Interface changes in an antibody Fv designed against a core-binding domain protein

The target, a core-binding (CB) domain-containing protein from Neolewinella aurantiaca: MAHHPDCQPDIDRFVAHLRVAGMTSSTIINYARSLRDLMEYHHAEADAITARDILAFLAEREKSIGKSTLNTLCYALKYFYGKVLGDPDRIAVDFEDQLRNFSSRQANQFQPQTAR

The starting antibody Fv: VH: DVQLQESGPSLVKPSQTLSLTCSVTGDSISSGSWSWIRKFPGNRLEYMGYVGSSGLTYYNPSLKSRISITRDTSKNQYYLDLNSVTTEDTATYYCANFKLSYWGQGTLVTVSA VL: DIVLTQSPATLSVTPGNSVSLSCRASQSVLKFLHWYQQKSHESPRLLIKYASKRESGIPSRFRGRGRGTRFRLSINSVETEDFGMYFCQQSFDRPFTFGGGTKLEIK

Co-folded model of the target and the binder:
């Protein structure tokens, strides 16, 4: 049975930061789910997830969610890496344009870096 | 404020396991990811792998199954084991944080009969 | 693996002159390209992160630019302490890789 990374420490840190920042319960729940989904998609701790990993996750989610939901997901991840991990550059400022180029070039060729 | 320091033997015989320790001060290793890098003679740098905050590891495929990176959070240390070494593994070994912004001083390991 | 090709391999310069070092990636790394200086018997020192952001404590004569596959490190008015090796490194995708280096030496 493969070892699954425990994402709860990163999630707990995120939630605590969001509570101190005064975010609504609805926002906290949605943001925490966004981070958990990313971490589970890659089977990796948040700090070890690369820019390419984030783009691959967003490209896959783009196939099944609307643009508004995708934008919210992106902002949740930008908040986490920027405000909680102190690494605002992990997610490119123009990631929406980068995602569009990544998705069109990687269509049907990209495979997620997940353990099965 | 974060400091890393490598320790271990400077000479290892071929076919043995190279074992190094990185001691970290000024931060808890349980809160981030930590790397090993080596520099060969001739100035070629190679990223070897990391151990993450949950203990999950990544190893450069160039090292295949020879590499193991482990940690002891109670000692705030993490370790490199490189099995079945040859003279081609002679290099200066560095520990560093994941972002590679804090580096240890480096330790030269010579693999020689 | 993403290959980083640095040029030139060696760059001779008289102190006070300015230089530019190149790093080319085999595929786009967006802005996830970093520059290091390494002097003899020292650890690598991070100079520029994310293509263009100087690390704290790095003199303003060091400037980075680029995005995608082409990057440059500029050193205005080279000082004697600047001689040594310079490496680019990408953090876009695993394995993270380094360029082969540019040796900056006194002319």

The site was largely acidic. In the starting design, the heavy chain faced target Glu45, Asp47 and Ala48, while the light chain covered the stretch from Thr50 to Leu55 and reached Asp89 and Arg90. Both chains met Asp87.

All structures and changes in binding here were predicted, not measured. Residues are numbered sequentially along each chain, and those without a heavy-chain or light-chain label belong to the target. Each candidate was built on and compared with the reference, the best design up to that point.

1. Swapping in heavy-chain Ser53Tyr, in CDR-H2, left predicted binding about the same. The serine had only grazed Glu45, whereas the tyrosine lay against Glu45 and Asp10 and hydrogen-bonded to both. Heavy-chain Ser33 lost its backbone hydrogen bond to Asp47, perhaps offsetting the gain. The starting design remained the reference.

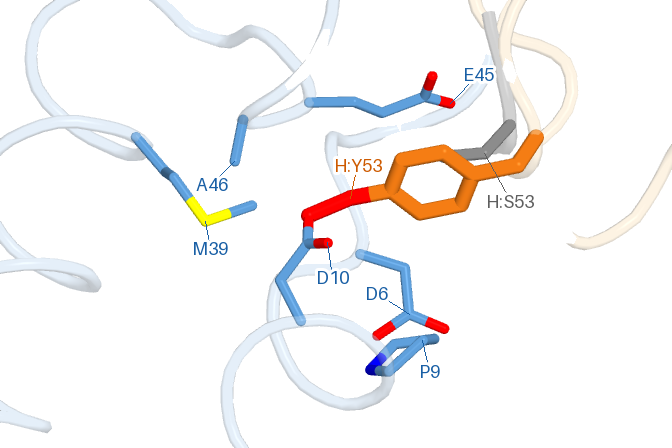
Heavy-chain Ser53Tyr near Asp10 and Glu45, with the old side chain gray, the new one orange and target residues blue. Throughout, dashed lines are the polar contacts of just the one model drawn; the text counts only contacts that most of the models share.

2. The heavy-chain Tyr50Phe mutant, also in CDR-H2, looked like a wash in the prediction. Either ring rested on Ala48, so the hydroxyl seemed dispensable in this setting. Heavy-chain Lys99 gained a hydrogen bond to the Gly86 backbone, while heavy-chain Ser33 lost its bond to Asp47. The swap was not kept.

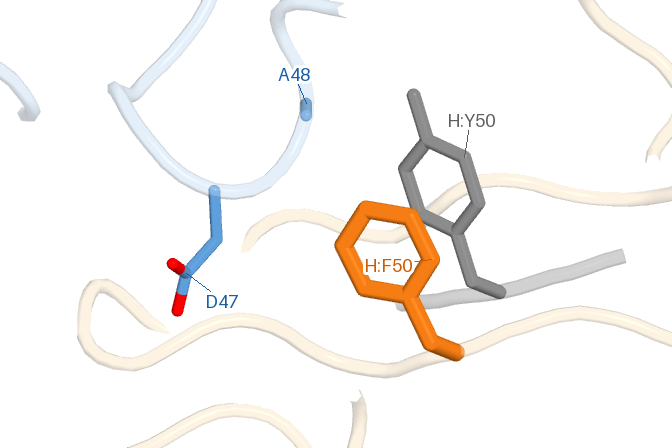
Heavy-chain Tyr50Phe beside Asp47 and Ala48.

3. Heavy-chain Ser54Tyr and Lys99Arg, together with light-chain Lys31Ile, were predicted to bind more tightly than the reference. Heavy-chain Ser54 had touched only Glu45; the tyrosine also spread over Pro9 and Asp10, hydrogen-bonding to the latter's side chain and backbone. In CDR-H3, the arginine formed salt bridges with Asp47 and Asp87, despite nearing Arg90. In CDR-L1, the isoleucine gave up the lysine's salt bridge to Asp89. No single swap could be credited, and all three entered the new reference.

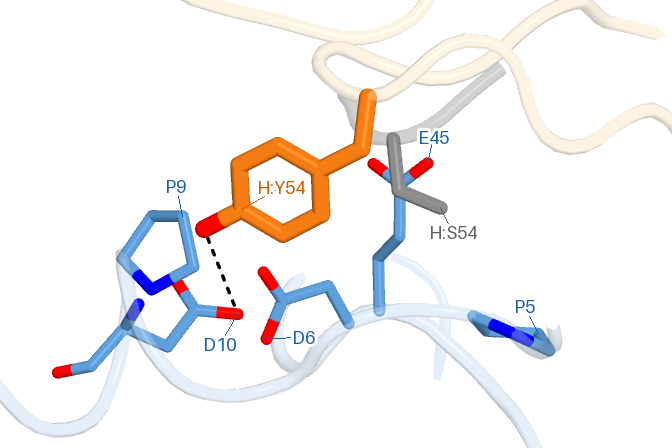
Heavy-chain Ser54Tyr among Pro9, Asp10 and Glu45.

4. With heavy-chain Tyr54Asn installed, the design was a weaker predicted binder. Asparagine kept the backbone hydrogen bond to Glu45 but lost Pro9 and Asp10, and nearby heavy-chain Leu56 lost its hold on Glu45. A short polar side chain apparently could not replace the ring's reach and surface. The tyrosine stayed.

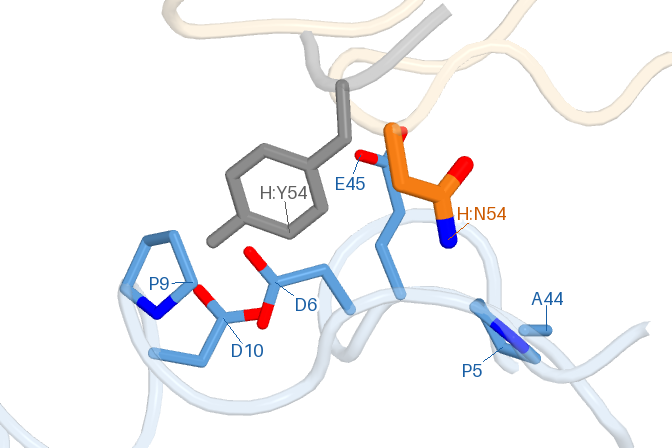
Heavy-chain Tyr54Asn near Pro9, Asp10 and Glu45.

5. Heavy-chain Tyr50Val, Tyr54Arg and Leu56Arg, applied together, yielded looser modelled binding. The valine lost Ala48. The arginine at 54 formed a salt bridge with Asp10, and the one at 56 hydrogen-bonded to the His43 backbone but left Pro5 and Ala44. Adding positive charge against an acidic surface was not enough, possibly because nonpolar contact was sacrificed. None of the swaps was kept.

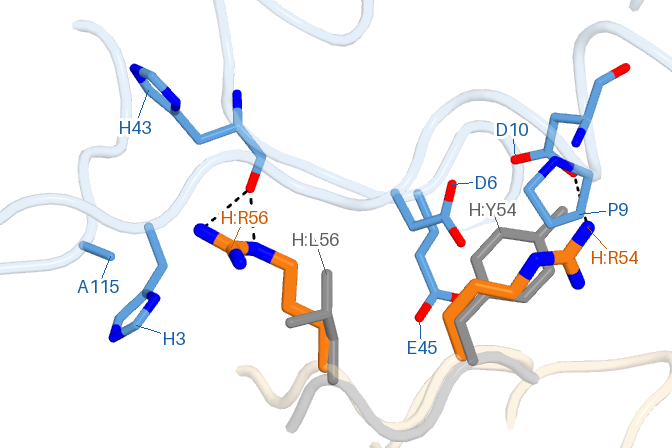
Heavy-chain Tyr54Arg and Leu56Arg near Asp10, His43 and Glu45.

6. Swapping in heavy-chain Leu56Asn weakened predicted binding. Leucine had lain against Pro5, Ala44 and Glu45, with a backbone hydrogen bond to Glu45, whereas asparagine merely brushed the target's loop. Heavy-chain Tyr54 lost its own backbone bond to Glu45, suggesting that the leucine helped seat CDR-H2. The leucine was retained.

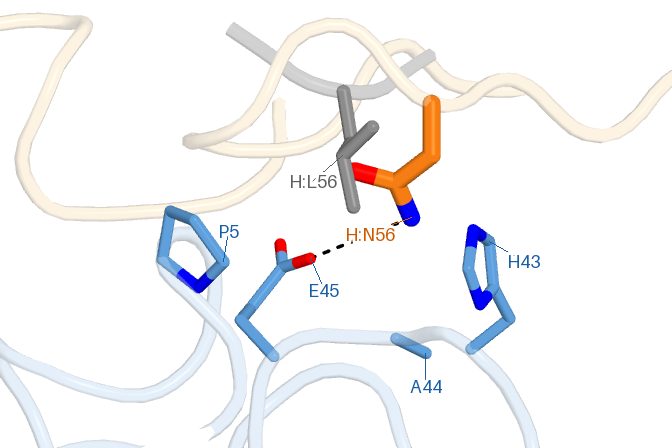
Heavy-chain Leu56Asn beside Pro5, Ala44 and Glu45.

7. The mutant carrying heavy-chain Gly52Lys and Phe98Arg with light-chain Lys53Asp looked like a large step backward in the prediction. The new lysine gained a salt bridge to Glu45. The arginine traded the ring's contact with Ala48 for a hydrogen bond to the Asp47 backbone and sat near Arg90, while the aspartate, in CDR-L2, replaced a salt bridge to Asp89 with a like-charge encounter. The pose shifted. Repulsion plausibly contributed, and the candidate was dropped.

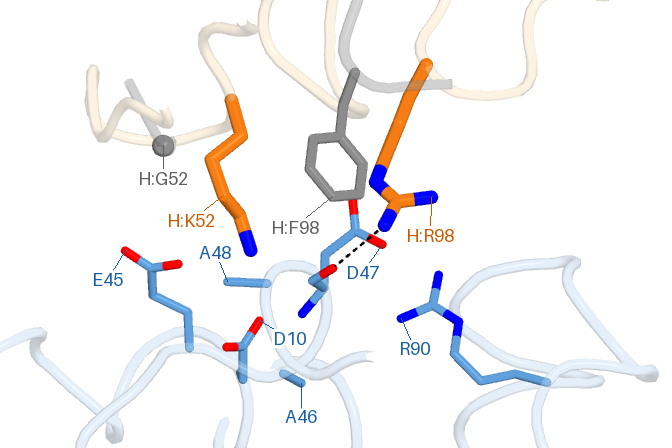
Heavy-chain Phe98Arg and Gly52Lys near Glu45, Asp47 and Arg90.

8. Heavy-chain Phe98His with light-chain Leu30Asn and Phe92Trp was probably indistinguishable from the reference in computed binding. The histidine exchanged contact with Ala48 for a hydrogen bond to the Asp47 backbone, and the asparagine hydrogen-bonded to Gln98, which leucine had simply touched. In CDR-L3, tryptophan still covered Ala51, Arg52 and Leu55 but lost backbone bonds to Thr50 and Arg52. Gains and losses may have cancelled, and the reference stood.

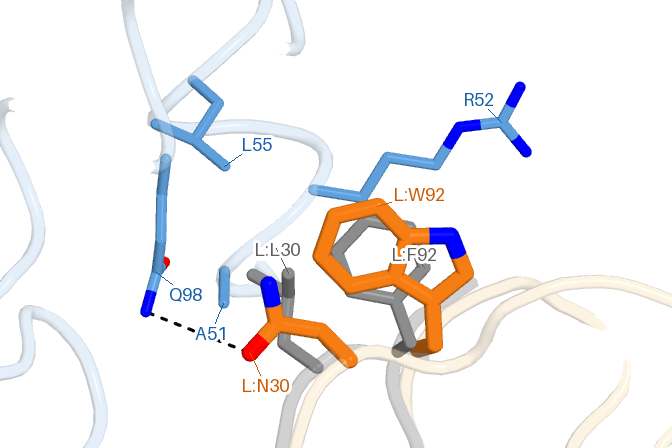
Light-chain Phe92Trp and Leu30Asn near Ala51, Arg52, Leu55 and Gln98.

9. With heavy-chain Arg99Lys and light-chain Tyr50Ile and Phe92Glu installed, predicted binding was far weaker. The lysine bridged to Asp87 but not Asp47, and the isoleucine lost the tyrosine's hydrogen bond to Asp87. The glutamate paired with Arg52 but abandoned Thr50, Ala51 and Leu55. That salt bridge seemed poor compensation for the lost aromatic contacts, though the blame could not be divided. All three swaps were discarded.

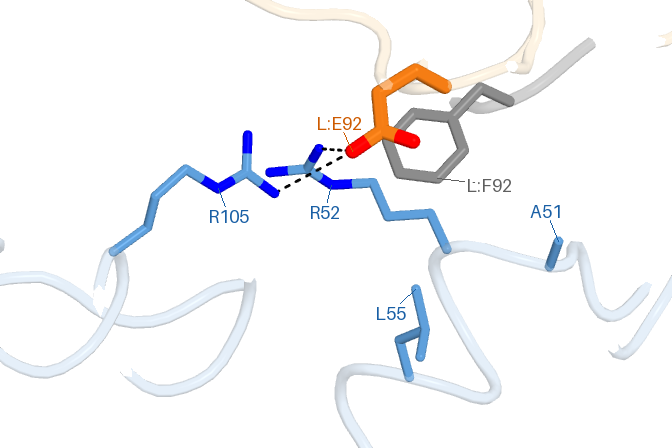
Light-chain Phe92Glu beside Ala51, Arg52 and Leu55.

10. Light-chain Phe96Leu, applied to CDR-L3, yielded equivalent predicted binding. The ring had touched Thr50, and leucine made no lasting target contact. Light-chain Arg94 settled against Thr50 instead, which may explain the tolerance. The reference was unchanged.

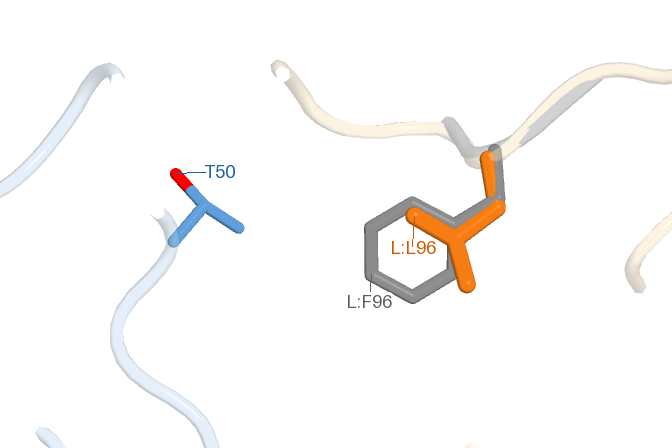
Light-chain Phe96Leu near Thr50.

11. Swapping in heavy-chain Trp34Arg, in CDR-H1, strengthened predicted binding. Neither side chain made lasting contact with the target. Neighboring heavy-chain Ser33 gained backbone and side-chain hydrogen bonds to Asp47, while heavy-chain Arg99 lost its salt bridges to Asp47 and Asp87. The effect was presumably indirect, through loop shape or overall charge, but the contacts did not settle it. This candidate became the reference.

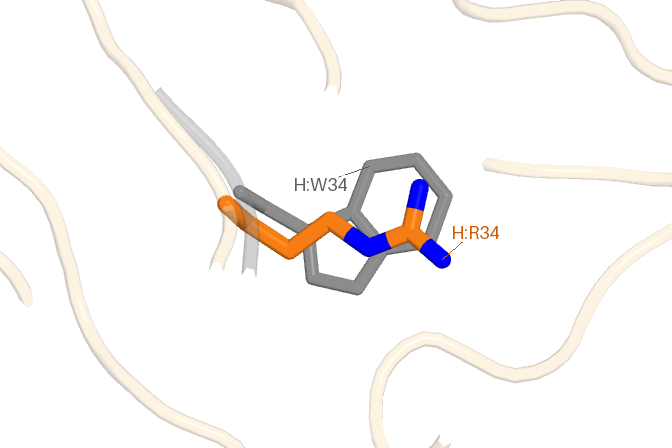
Heavy-chain Trp34Arg, with no target residue close enough to be drawn.

12. The heavy-chain Tyr50Phe mutant, made on the new reference, looked like a step backward in modelled binding. The ring still met Ala48, but heavy-chain Ser33 lost its newly gained bonds to Asp47, even as heavy-chain Arg99 recovered a salt bridge there. The same swap had been neutral in candidate 2, so the hydroxyl's value apparently depended on its surroundings. The tyrosine stayed.

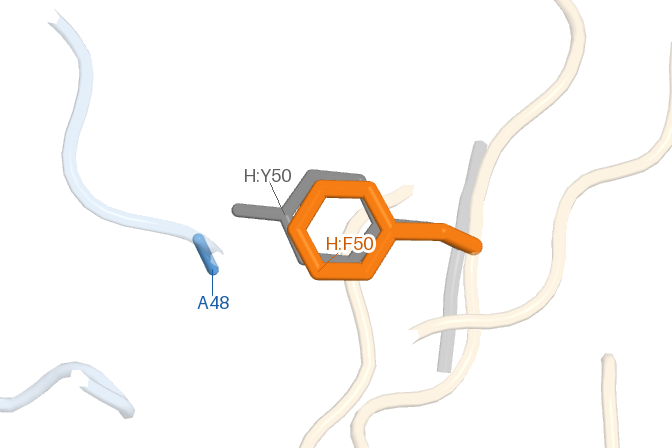
Heavy-chain Tyr50Phe beside Ala48.

13. Light-chain Phe92Leu was predicted to bind more loosely than the reference. Leucine preserved the backbone hydrogen bond to Thr50 and contact with Ala51 and Arg52, but no longer reached Leu55. Tryptophan had reached it in candidate 8, which suggested that this patch suited a large ring. Phenylalanine was retained.

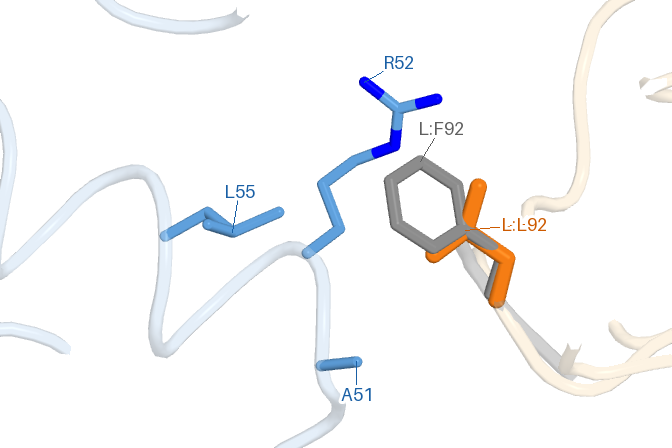
Light-chain Phe92Leu near Ala51, Arg52 and Leu55.

14. With heavy-chain Tyr54Leu installed, the design was an inferior binder in the prediction. Leucine still touched Asp6 and Glu45 but lost Pro9 and all contact with Asp10. Nonpolar bulk alone thus seemed insufficient, just as polarity alone had with asparagine. The swap was not kept.

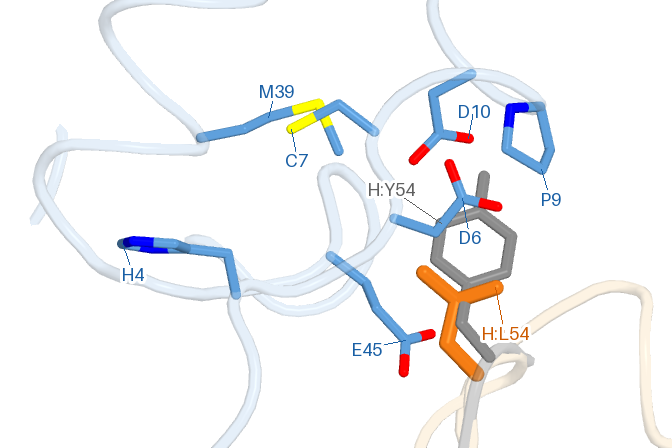
Heavy-chain Tyr54Leu among Asp6, Pro9, Asp10 and Glu45.

15. Heavy-chain Tyr54Asp, applied to the same reference, yielded much looser predicted binding. Aspartate lost the tyrosine's contacts and placed a negative charge near Glu45, and heavy-chain Ser33 let go of Asp47. Repulsion on top of lost contact would explain a larger drop than with asparagine or leucine. The reference stood.

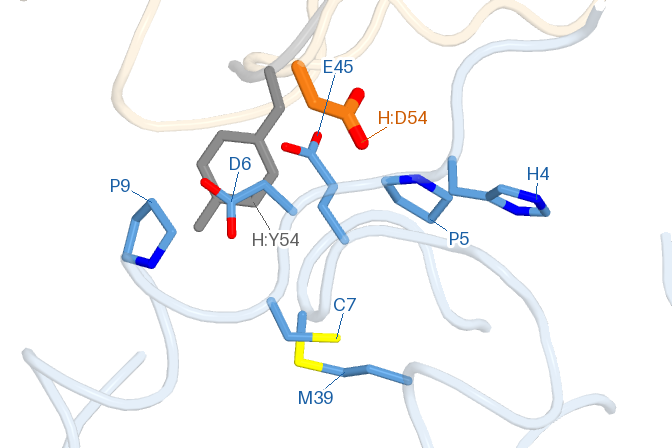
Heavy-chain Tyr54Asp near Asp6, Pro9 and Glu45.

16. Swapping in heavy-chain Gly32Gln and Gly55Asp with light-chain Arg94Val left a far weaker predicted binder. The glutamine, like the glycine before it, only skimmed the target. The aspartate lost the glycine's backbone hydrogen bond to Glu45, and the valine lost the arginine's salt bridge to Asp53 and hydrogen bond to the Ala48 backbone. Both also made the binder more negative against an acidic site, though neither was tested alone. The candidate was dropped.

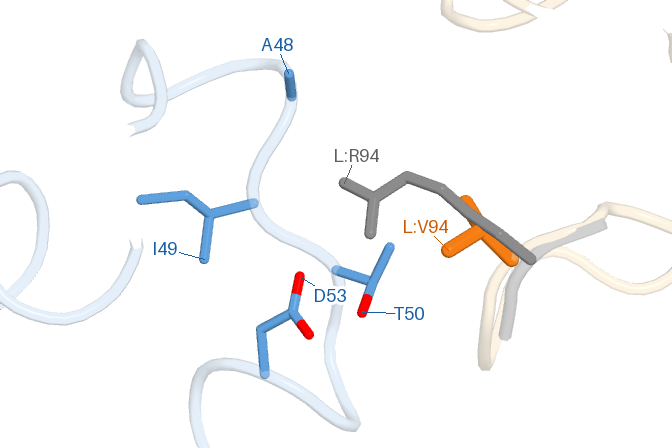
Light-chain Arg94Val near Ala48, Thr50 and Asp53.

The best design was candidate 11, carrying heavy-chain Trp34Arg, Ser54Tyr and Lys99Arg and light-chain Lys31Ile. It was predicted to bind far better than the starting design, with moderate confidence in the modelled interface.

Its sequence: VH: DVQLQESGPSLVKPSQTLSLTCSVTGDSISSGSRSWIRKFPGNRLEYMGYVGSYGLTYYNPSLKSRISITRDTSKNQYYLDLNSVTTEDTATYYCANFRLSYWGQGTLVTVSA VL: DIVLTQSPATLSVTPGNSVSLSCRASQSVLIFLHWYQQKSHESPRLLIKYASKRESGIPSRFRGRGRGTRFRLSINSVETEDFGMYFCQQSFDRPFTFGGGTKLEIK

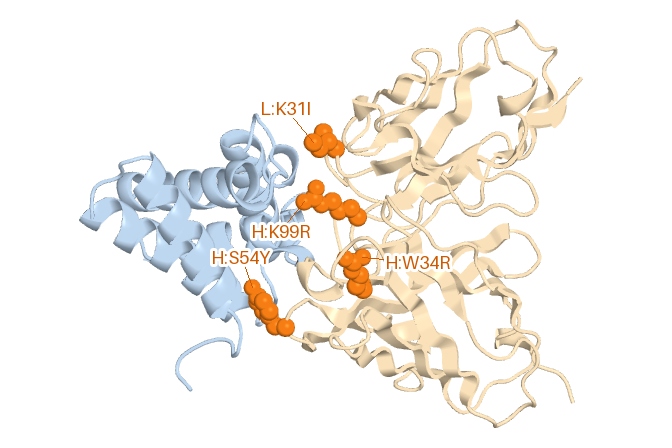
The final complex, target pale blue and binder pale orange, with side chains that differ from the start shown as orange spheres.

Against this target, the predictions favored side chains that combined broad contact with well-placed hydrogen bonds. The clearest case was tyrosine at heavy-chain 54, covering Pro9 and bonding to Asp10. Around it, the CDR-H2 backbone held Glu45, with glycine at 55 and a nonpolar leucine at 56. Heavy-chain Arg34 was favored, perhaps for helping heavy-chain Ser33 engage Asp47, and in that setting heavy-chain 50 did better with tyrosine than phenylalanine.

On the light chain, the predictions favored a large aromatic at 92, spanning Ala51 to Leu55, while 96 tolerated leucine. Light-chain Tyr50, Lys53 and Arg94 suited Asp87, Asp89 and Asp53 respectively, although they were changed only alongside other swaps. The changes to avoid were shrinking the rings at heavy-chain 54 and light-chain 92 and placing acidic side chains near Glu45 or, less certainly, Asp89. A new salt bridge was no guarantee of better predicted binding when nonpolar contact was lost with it.